# Designing a minibinder for a cyanobacterial pentapeptide repeat protein

The target was a pentapeptide repeat-containing protein from Cyanophyceae.

Target sequence: MRFLFESDIISKLNLSLRGADLRNVDLRGAHLCGINLSGTNLGNANLNGADLSNADLRVVTLRGANLMLTNLSNANLSSANLGSANLMLTNLSNANLSKTHLRDADLSSAENWTEDQLSEARFCKTKLPEGCKLNPSRNCDEWQLDTLIE

Starting binder: MSKAFIIGLKPKKEDQVYVAFKKKDGSFAIIKLRVDENGDSEAIDQSKAKDEEELEKFMKDNKLEKIEEQ

Predicted starting complex, target first:
């Protein structure tokens, strides 16, 4: 009995893990370019230095995840929950942050961001990168449900 | 470092594959995927293994082989 799954096919598959429990996975330095992780639970995952460029991360839970030095260029993080995530030194070039939840997240030293891009996200006690003029707590009134979850 | 393990399954259905993700504590999350004729996939089940020995038993019990590490 066999099944073959070449590495190139992994990058080409529209792999859906919606609802999967991937909490505490160790994906440091992983090559995940273009992967579809939409709707997964990656709470407390270690993604330090991973390549998630072009990834579909819509509605992902990344609460408490370590995304330091992660490449998120062109990734879709719309409606993702990144509460308390470490996003220091991430590459945010062209990432979609529409409705992304960043309560207590650390974006200090994030790279290739724009204010227009960041303005689409929701902040409460968020550490914003130097030079960003957005209010890091502008959405604290919107977090009643997140308080119950946290 | 930690890698996804792609494990083939046949003859039950050619449209199924397993992916294992290593956790920080050395255990594994094992995700069963259905793959359609267009190559699109959907997660349909999840299992776990506490260590590599249990992962190998899971693979043997389900007639699975590692295909390639990334």
């Amino acid at each position: 009995m066999r099944f073959l799954f070449e590495s190139d096919i992994i990058s080409k598959l529209n792999l859906s893990l919606r609802g999967a429990d991937l909490r505490n996975v160790d994906l440091r330095g992983a090559h995940l370019c273009g992967i579809n992780l939409s709707g997964t639970n990656l709470g407390n995952a270690n993604l330090n230095g991973a390549d998630l460029s072009n990834a579909d991360l819509r509605v992902v839970t990344l609460r408490g995840a370590n995304l330091m030095l992660t490449n998120l260029s062109n990734a879709n993080l719309s409606s993702a929950n990144l509460g308390s995530a470490n996003l220091m030194l991430t590459n945010l070039s062209n990432a979609n942050l529409s409705k992304t939840h960043l309560r207590d997240a650390d974006l200090s030293s994030a790279e290739n961001w724009t204010e227009d891009q960041l303005s689409e996200a929701r902040f409460c006690k968020t550490k914003l990168p130097e030079g960003c003029k957005l209010n890091p707590s502008r959405n604290c009134d919107e977090w009643q449900l997140d308080t119950l979850i946290e | 470092m930690s890698k996804a393990f792609i494990i083939g399954l046949k003859p039950k259905k050619e449209d199924q594959v397993y992916v294992a993700f290593k956790k920080k504590d050395g255990s594994f999350a094992i995700i069963k995927l259905r793959v359609d004729e267009n190559g699109d996939s959907e997660a349909i089940d999840q299992s776990k293994a506490k260590d590599e020995e249990e992962l190998e038993k899971f693979m043997k019990d389900n007639k699975l082989e590692k295909i390639e590490e990334q």

All structures and binding effects here were predicted from computer models, not measured.

## 1. L9I+E14A+F21L

The starting binder was the first template, meaning the best design so far. Its Phe21, on strand 2, lay against target Leu17, Leu22 and Leu27, while Leu9 and Glu14 had no lasting contacts. Swapped into the template, L9I+E14A+F21L severely impaired predicted binding.

No reliable binding arrangement emerged. Shrinking Phe21 may have underfilled the leucine patch, but the three replacements could not be separated.

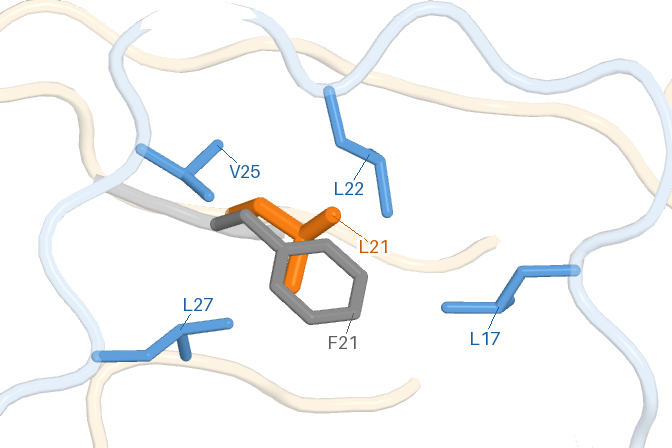
F21L near target Leu17, Leu22, Val25 and Leu27, with the old side chain gray, the new one orange and target residues blue. These views use one predicted model apiece and draw its polar contacts as dashes; only those that persist from model to model count as bonds in the text.

## 2. M1E

The binder's terminal Met1 only grazed target Arg28. M1E on the target: probably a wash.

Glu1 found no steady partner, despite a charge complementary to arginine. The binder shifted, bringing its Ala4 and Ile6 against target Leu27, but the template stayed.

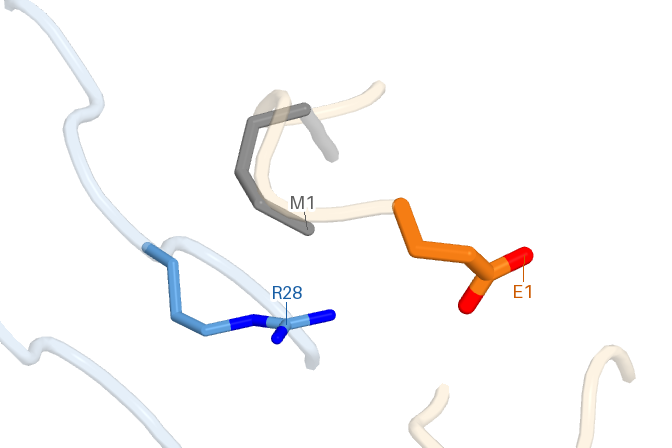
M1E and target Arg28, with the old binder laid onto the new pose.

## 3. E14D

Binder Glu14 sat in a loop without consistent target contact. Predicted binding strength for E14D seemed level with the template.

The shorter acid also stayed unengaged, which probably explained the tolerance. The binder resettled with Ile6 on target Leu27 and Leu32 and Ile67 on target Ile9, to no net benefit.

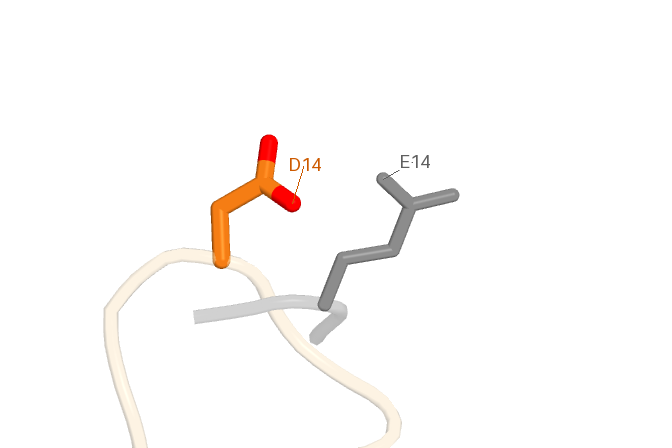
E14D, with no target residue close enough to draw.

## 4. Q70T

Gln70, ending binder strand 5, had no regular target partner. For predicted binding, Q70T was inconsequential.

Thr70 had no partner either. A shift brought binder Ile67 onto target Ile9 and took binder Lys24 off target Asp26, perhaps an even trade.

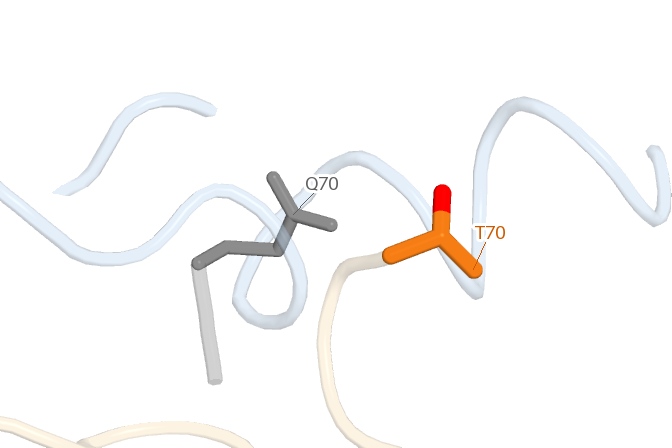
Q70T, with the old binder laid onto the new pose and no target residue in range.

## 5. P11G

Pro11, in the loop after binder strand 1, made no lasting target contact. After P11G, the binder was expected to gain affinity, and this design became the template.

Gly11 did not engage the target, but the binder moved. Its Phe5 met target Asp26 and its Ile6 met target Leu27, while its Lys24 stopped leaning on Asp26 and its Ser41 lost a hydrogen bond to the target's Ser16 backbone. Exchanging rigid proline for flexible glycine may have let strand 1 settle better.

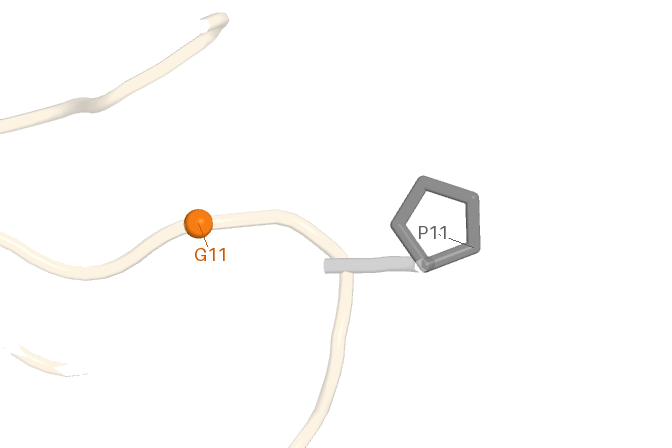
P11G, with the old binder laid onto the new pose and no target residue nearby.

## 6. F5N

Phe5, on binder strand 1, rested against target Asp26, Leu27 and Arg28. Effect on affinity, F5N: none expected.

Asn5 touched only Asp26 but hydrogen-bonded to its backbone, and binder Lys24 regained contact with that residue. The polar bond plausibly offset the lost ring contacts. The template was unchanged.

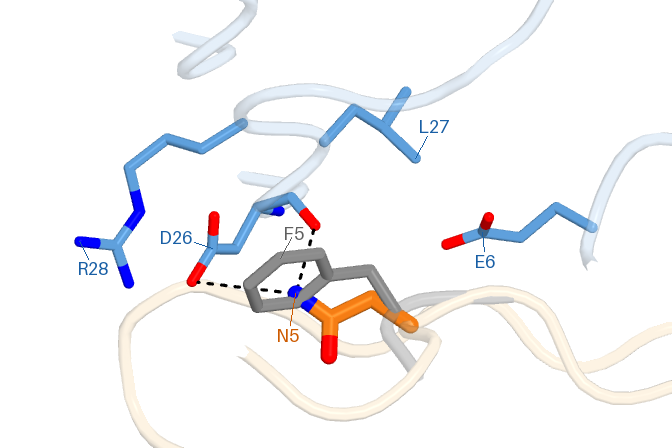
F5N with target Glu6, Asp26, Leu27 and Arg28.

## 7. Q46R

Gln46, on binder strand 4, lay against target Asp21 and hydrogen-bonded to its backbone. Placed in the template, Q46R greatly weakened predicted binding.

The binder could no longer be placed with confidence. Arginine might seem a natural partner for aspartate, but this spot probably depended on the reach and geometry of glutamine's amide.

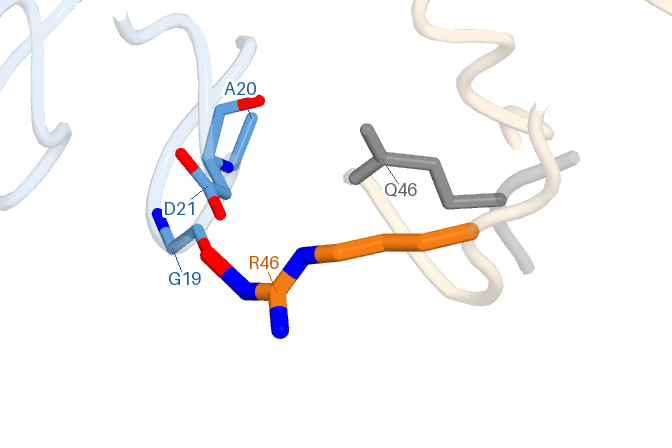
Q46R beside target Gly19, Ala20 and Asp21.

## 8. F21L+Q46E+I67V

In the binder, Phe21 covered target Leu17 and Leu22, Gln46 bonded to target Asp21, and Ile67 brushed target Leu4. F21L+Q46E+I67V on the target: probable impairment.

Leu21 kept both leucines, although binder Ile31 lost Leu22, and Val67 reached target Ser7 and Ile9. Binder Val17 also met Ile9, and strand 4 rearranged its hydrogen bonds. Glu46 merely skimmed target Gly19, Ala20 and Asp21. As a carboxylate it could not donate a hydrogen bond and might repel Asp21, making it a likely but unproven cause.

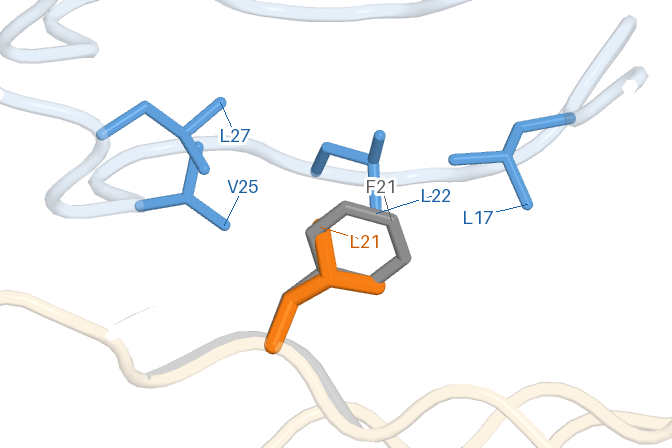
F21L among target Leu17, Leu22, Val25 and Leu27.

## 9. F5W

Binder Phe5 still lay along target Asp26, Leu27 and Arg28. Predicted binding strength for F5W seemed lower than for the template.

The binder shifted, and Trp5 touched target Leu4 instead. The larger ring apparently did not fit the old site and, unlike asparagine, made no compensating hydrogen bond.

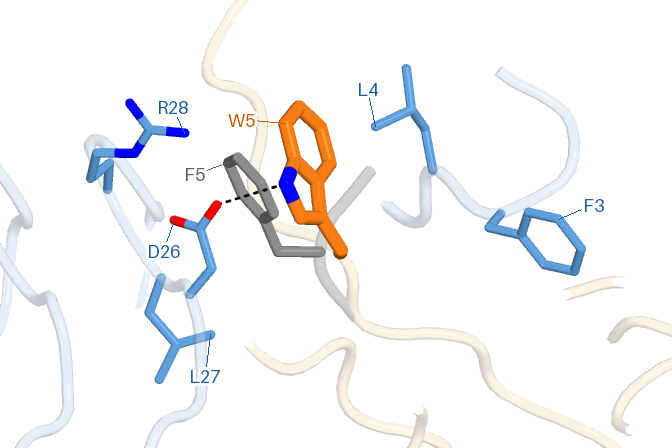
F5W with target Phe3, Leu4, Asp26, Leu27 and Arg28.

## 10. G39D

Gly39, on binder strand 4, lightly touched target Leu13 and Asn14. For modelled binding, G39D made no real difference.

Asp39 rested on Leu13 and paired its backbone with Asn14, while binder Lys24 returned to target Asp26. The cost of putting a charge beside leucine may have cancelled these gains. The design was not kept.

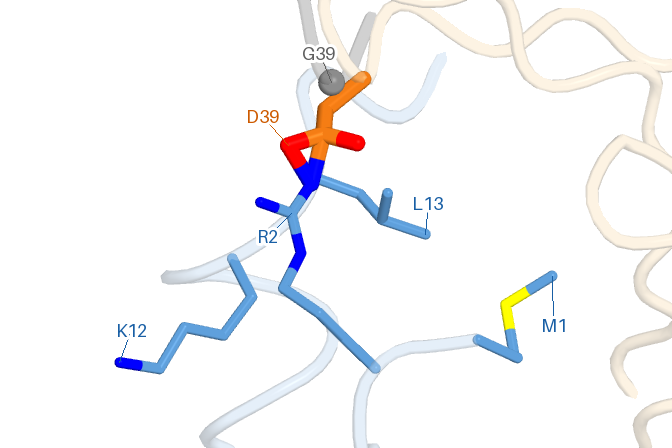
G39D near target Met1, Arg2, Lys12 and Leu13.

## 11. Q46L

Binder Gln46 sat against target Asp21, bonded to its backbone. After Q46L, the binder was predicted to suffer a large loss in affinity.

No dependable complex was obtained. Leucine's side chain cannot hydrogen-bond, so together with the arginine result this suggested a specific need for the amide.

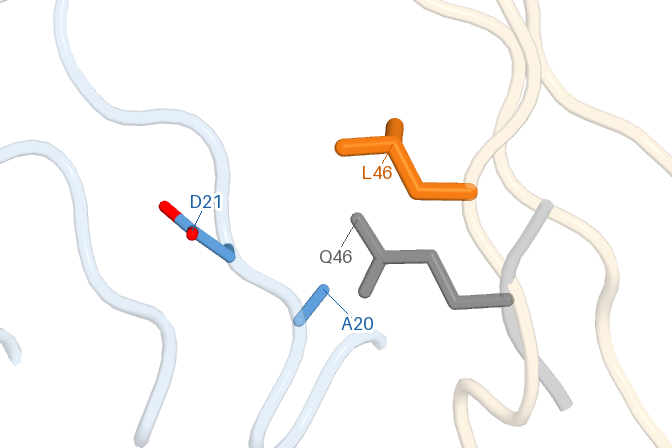
Q46L beside target Ala20 and Asp21.

## 12. S41A

Ser41, on binder strand 4, paired its backbone with target Asn14 and Ser16, and its hydroxyl also bonded to the Asn14 backbone. Expected effect on affinity, S41A: beneficial. This became the template.

Ala41 kept the backbone pairing and nestled against target Leu13 and Leu15, and binder Gly39 now paired with Asn14. A small methyl group probably suited these leucines better than a hydroxyl, letting the strands close up.

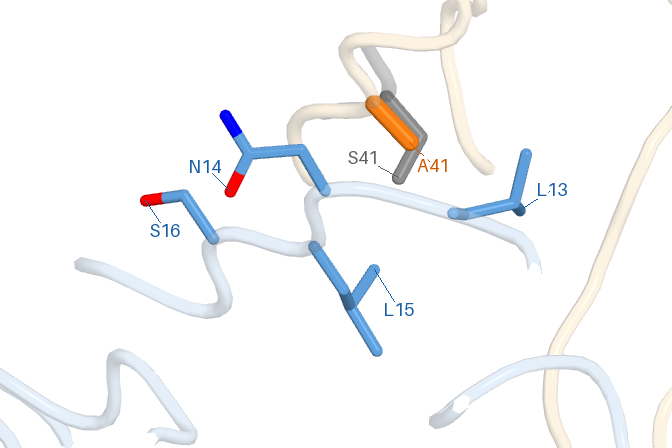
S41A against target Leu13, Asn14, Leu15 and Ser16.

## 13. F21E

The ring of binder Phe21 covered target Leu17 and Leu22. Introduced into the template, F21E sharply reduced predicted binding.

The modelling gave no trustworthy placement. Glutamate would both remove the ring and bury a charge among leucines, likely a heavy penalty.

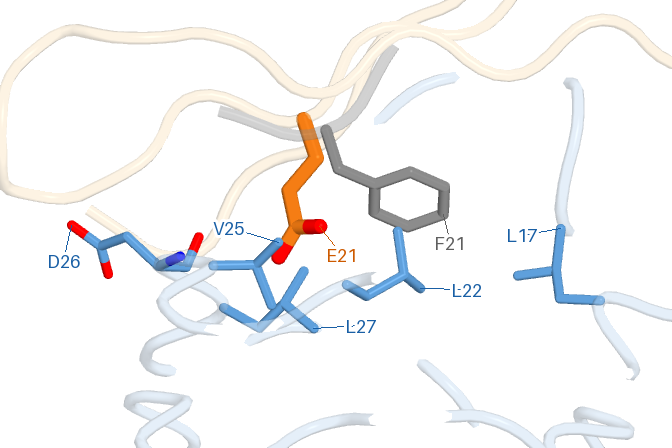
F21E laid onto the earlier design's pose, with target Leu17, Leu22, Val25, Asp26 and Leu27.

## 14. E42R

Glu42, on binder strand 4, made only glancing contact with target Ser16. E42R on the target: a probable setback.

The binder adopted a different pose, with Arg42 forming a salt bridge to target Asp21 but lying near the positive target Arg23. That repulsion and the departure from the earlier fit may have outweighed the bridge.

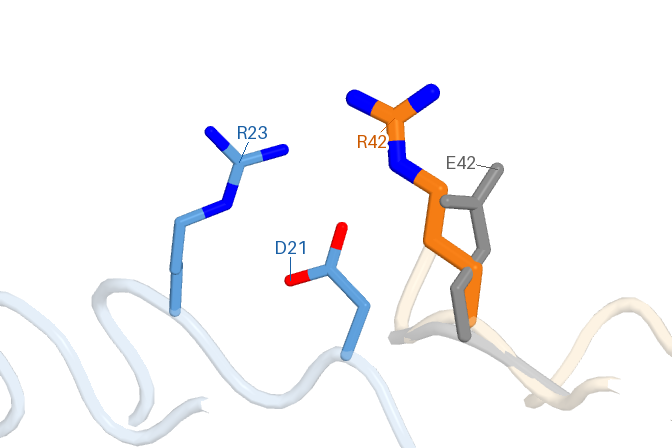
E42R with target Asp21 and Arg23, the old binder laid onto the new pose.

## 15. F5N+D40N+E53K

Binder Phe5 now touched target Asp26, binder Asp40 hydrogen-bonded to target Asn14, and Glu53 in the binder's helix had no steady partner. Predicted binding strength for F5N+D40N+E53K seemed higher than for the template, which it replaced.

Asn5 added a hydrogen bond to the Asp26 backbone, Asn40 kept the bond to Asn14, and Lys53 stayed unengaged. F5N alone had been neutral on an earlier template, so the contacts did not explain the gain. A less negative binder may have suited the target's acidic residues, but no single replacement could be credited.

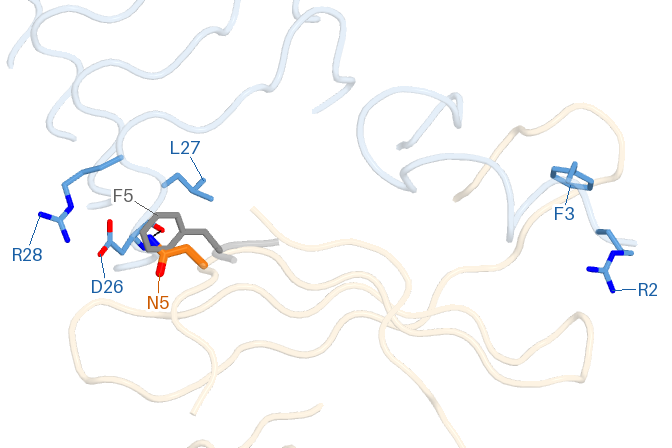
F5N with target Arg2, Phe3, Asp26, Leu27 and Arg28.

## 16. G8N+A41G+E42K

Binder Gly8 brushed target Ile9, and binder Glu42 brushed target Ser16. Binder Ala41 sat on target Leu13 and Leu15 while pairing with Asn14 and Ser16. For predicted binding, G8N+A41G+E42K was very harmful.

Gly41 paired with target Asp21 instead, suggesting that the strand had slipped. Lys42 lay against Asp21 near the like-charged target Arg23, and Asn8 grazed Leu15. Binder Ile6, Leu33 and Glu68 also lost contacts. Both the missing methyl and the positive charge at 42 were plausible causes.

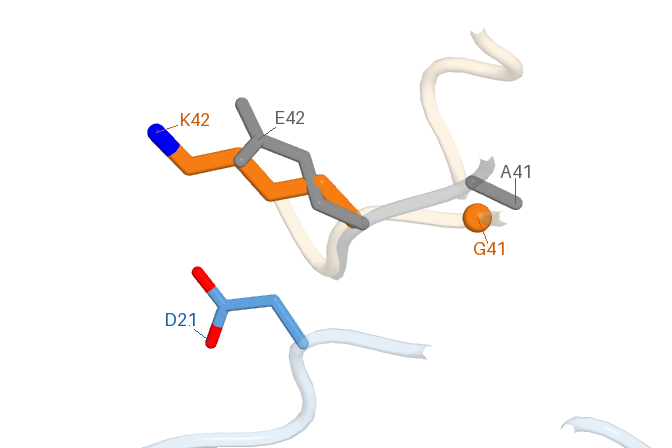
A41G and E42K near target Asp21, with the old binder laid onto the new pose.

## 17. K3S

Lys3, in the binder's N-terminal loop, had no persistent contact. After K3S, the binder showed predicted parity with the template, which was retained.

Ser3 touched target Ala30, binder Met1 reached target Leu32 and Ile35, and binder Ser2 paired with target His31. Losses seemed to balance this: binder Asn5 and Ile6 eased off target Asp26 and Ile10 respectively, and binder Glu68 lost its bond to target Ile9.

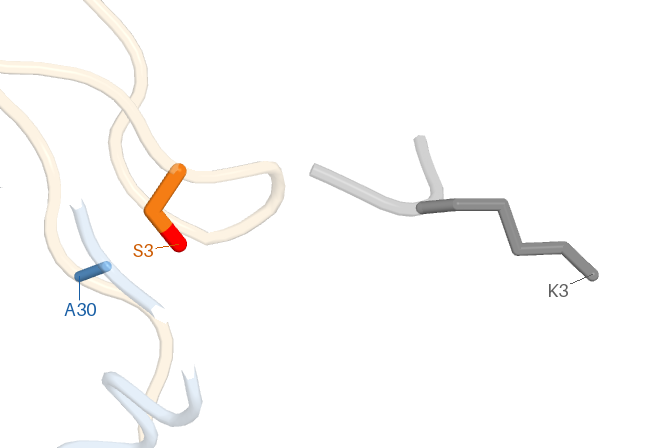
K3S and target Ala30, with the old binder laid onto the new pose.

## 18. G39Y+Q46H+E68I

Binder Gly39 paired with target Asn14, and binder Gln46 bonded to target Asp21. Glu68, on binder strand 5, lay along target Asp8, Ile9 and Ile10, hydrogen-bonding to the isoleucines' backbone. Expected effect on affinity, G39Y+Q46H+E68I: strongly detrimental.

Tyr39 kept the pairing and added target Leu13, but His46 disengaged, Ile68 only grazed target Ser7, and binder Ile31 left target Leu22. Losing the polar anchors at 46 and 68 probably did the damage, in unknown shares.

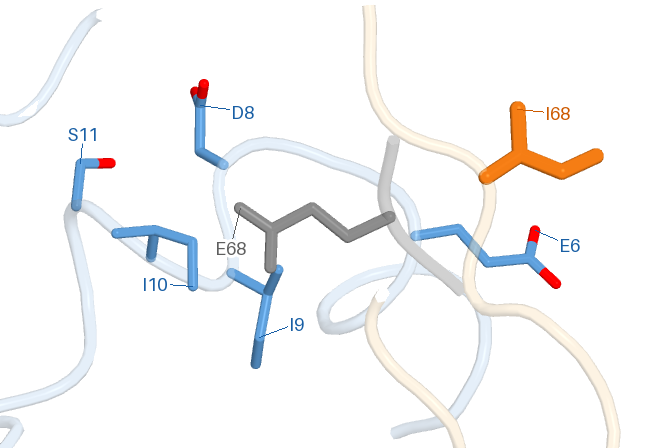
E68I near target Glu6, Asp8, Ile9, Ile10 and Ser11.

## 19. A41V

Binder Ala41 fitted against target Leu13 and Leu15, its backbone paired with Asn14 and Ser16. Swapped into the template, A41V badly impaired predicted binding.

Val41 kept the pairing and Leu15 but lost Leu13. Binder Val35 also left Leu13, binder Gly39 unpaired from Asn14, and binder Lys10 left target Phe5. The branched side chain was probably too bulky and wedged this end of the interface open.

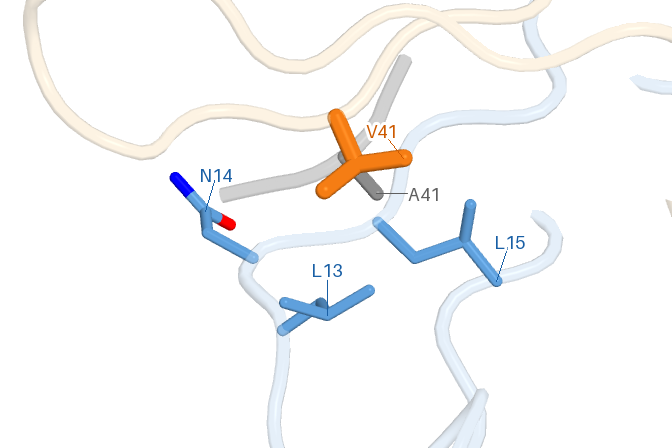
A41V against target Leu13, Asn14 and Leu15.

## What the predictions favored

The best design overall was design 15, carrying F5N+P11G+D40N+S41A+E53K. Its predicted binding was far better than the starting binder's, and its interface was modelled with confidence.

Final binder: MSKANIIGLKGKKEDQVYVAFKKKDGSFAIIKLRVDENGNAEAIDQSKAKDEKELEKFMKDNKLEKIEEQ

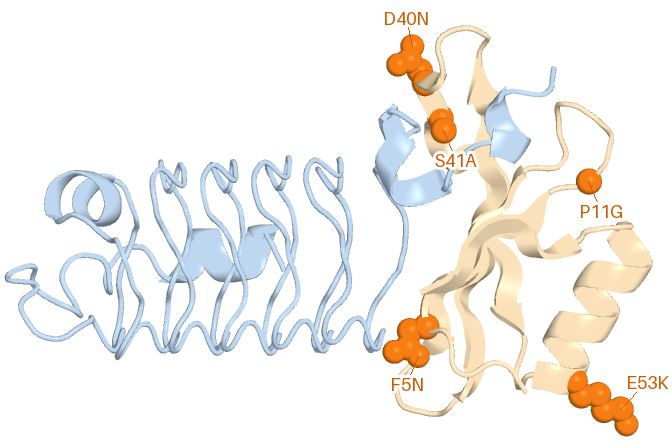
The whole final complex, target pale blue and binder pale orange, with side chains that differ from the start as orange spheres.

The predictions favored a binder that paired its backbone with the target's, through residues 39, 41 and 43 at target Asn14 and Ser16, and residues 22 and 24 at target Asp26 and Asn24. Between these, binder Phe21, Ile31 and Leu33 covered the target's leucines. Position 21 did best with its aromatic ring and rejected an acid, though leucine was never tested alone. Position 41 wanted a small nonpolar side chain, with alanine ahead of serine and valine apparently too large.

At the edges, the models preferred hydrogen bonds to the target backbone: from binder Gln46, where every design with a replacement fared worse, and probably from Glu68. Binder position 5 accepted phenylalanine or asparagine, and glycine helped at 11. The things to avoid were tryptophan at 5, charge in the leucine patch, branching at 41, and a positive side chain at 42, close to target Arg23.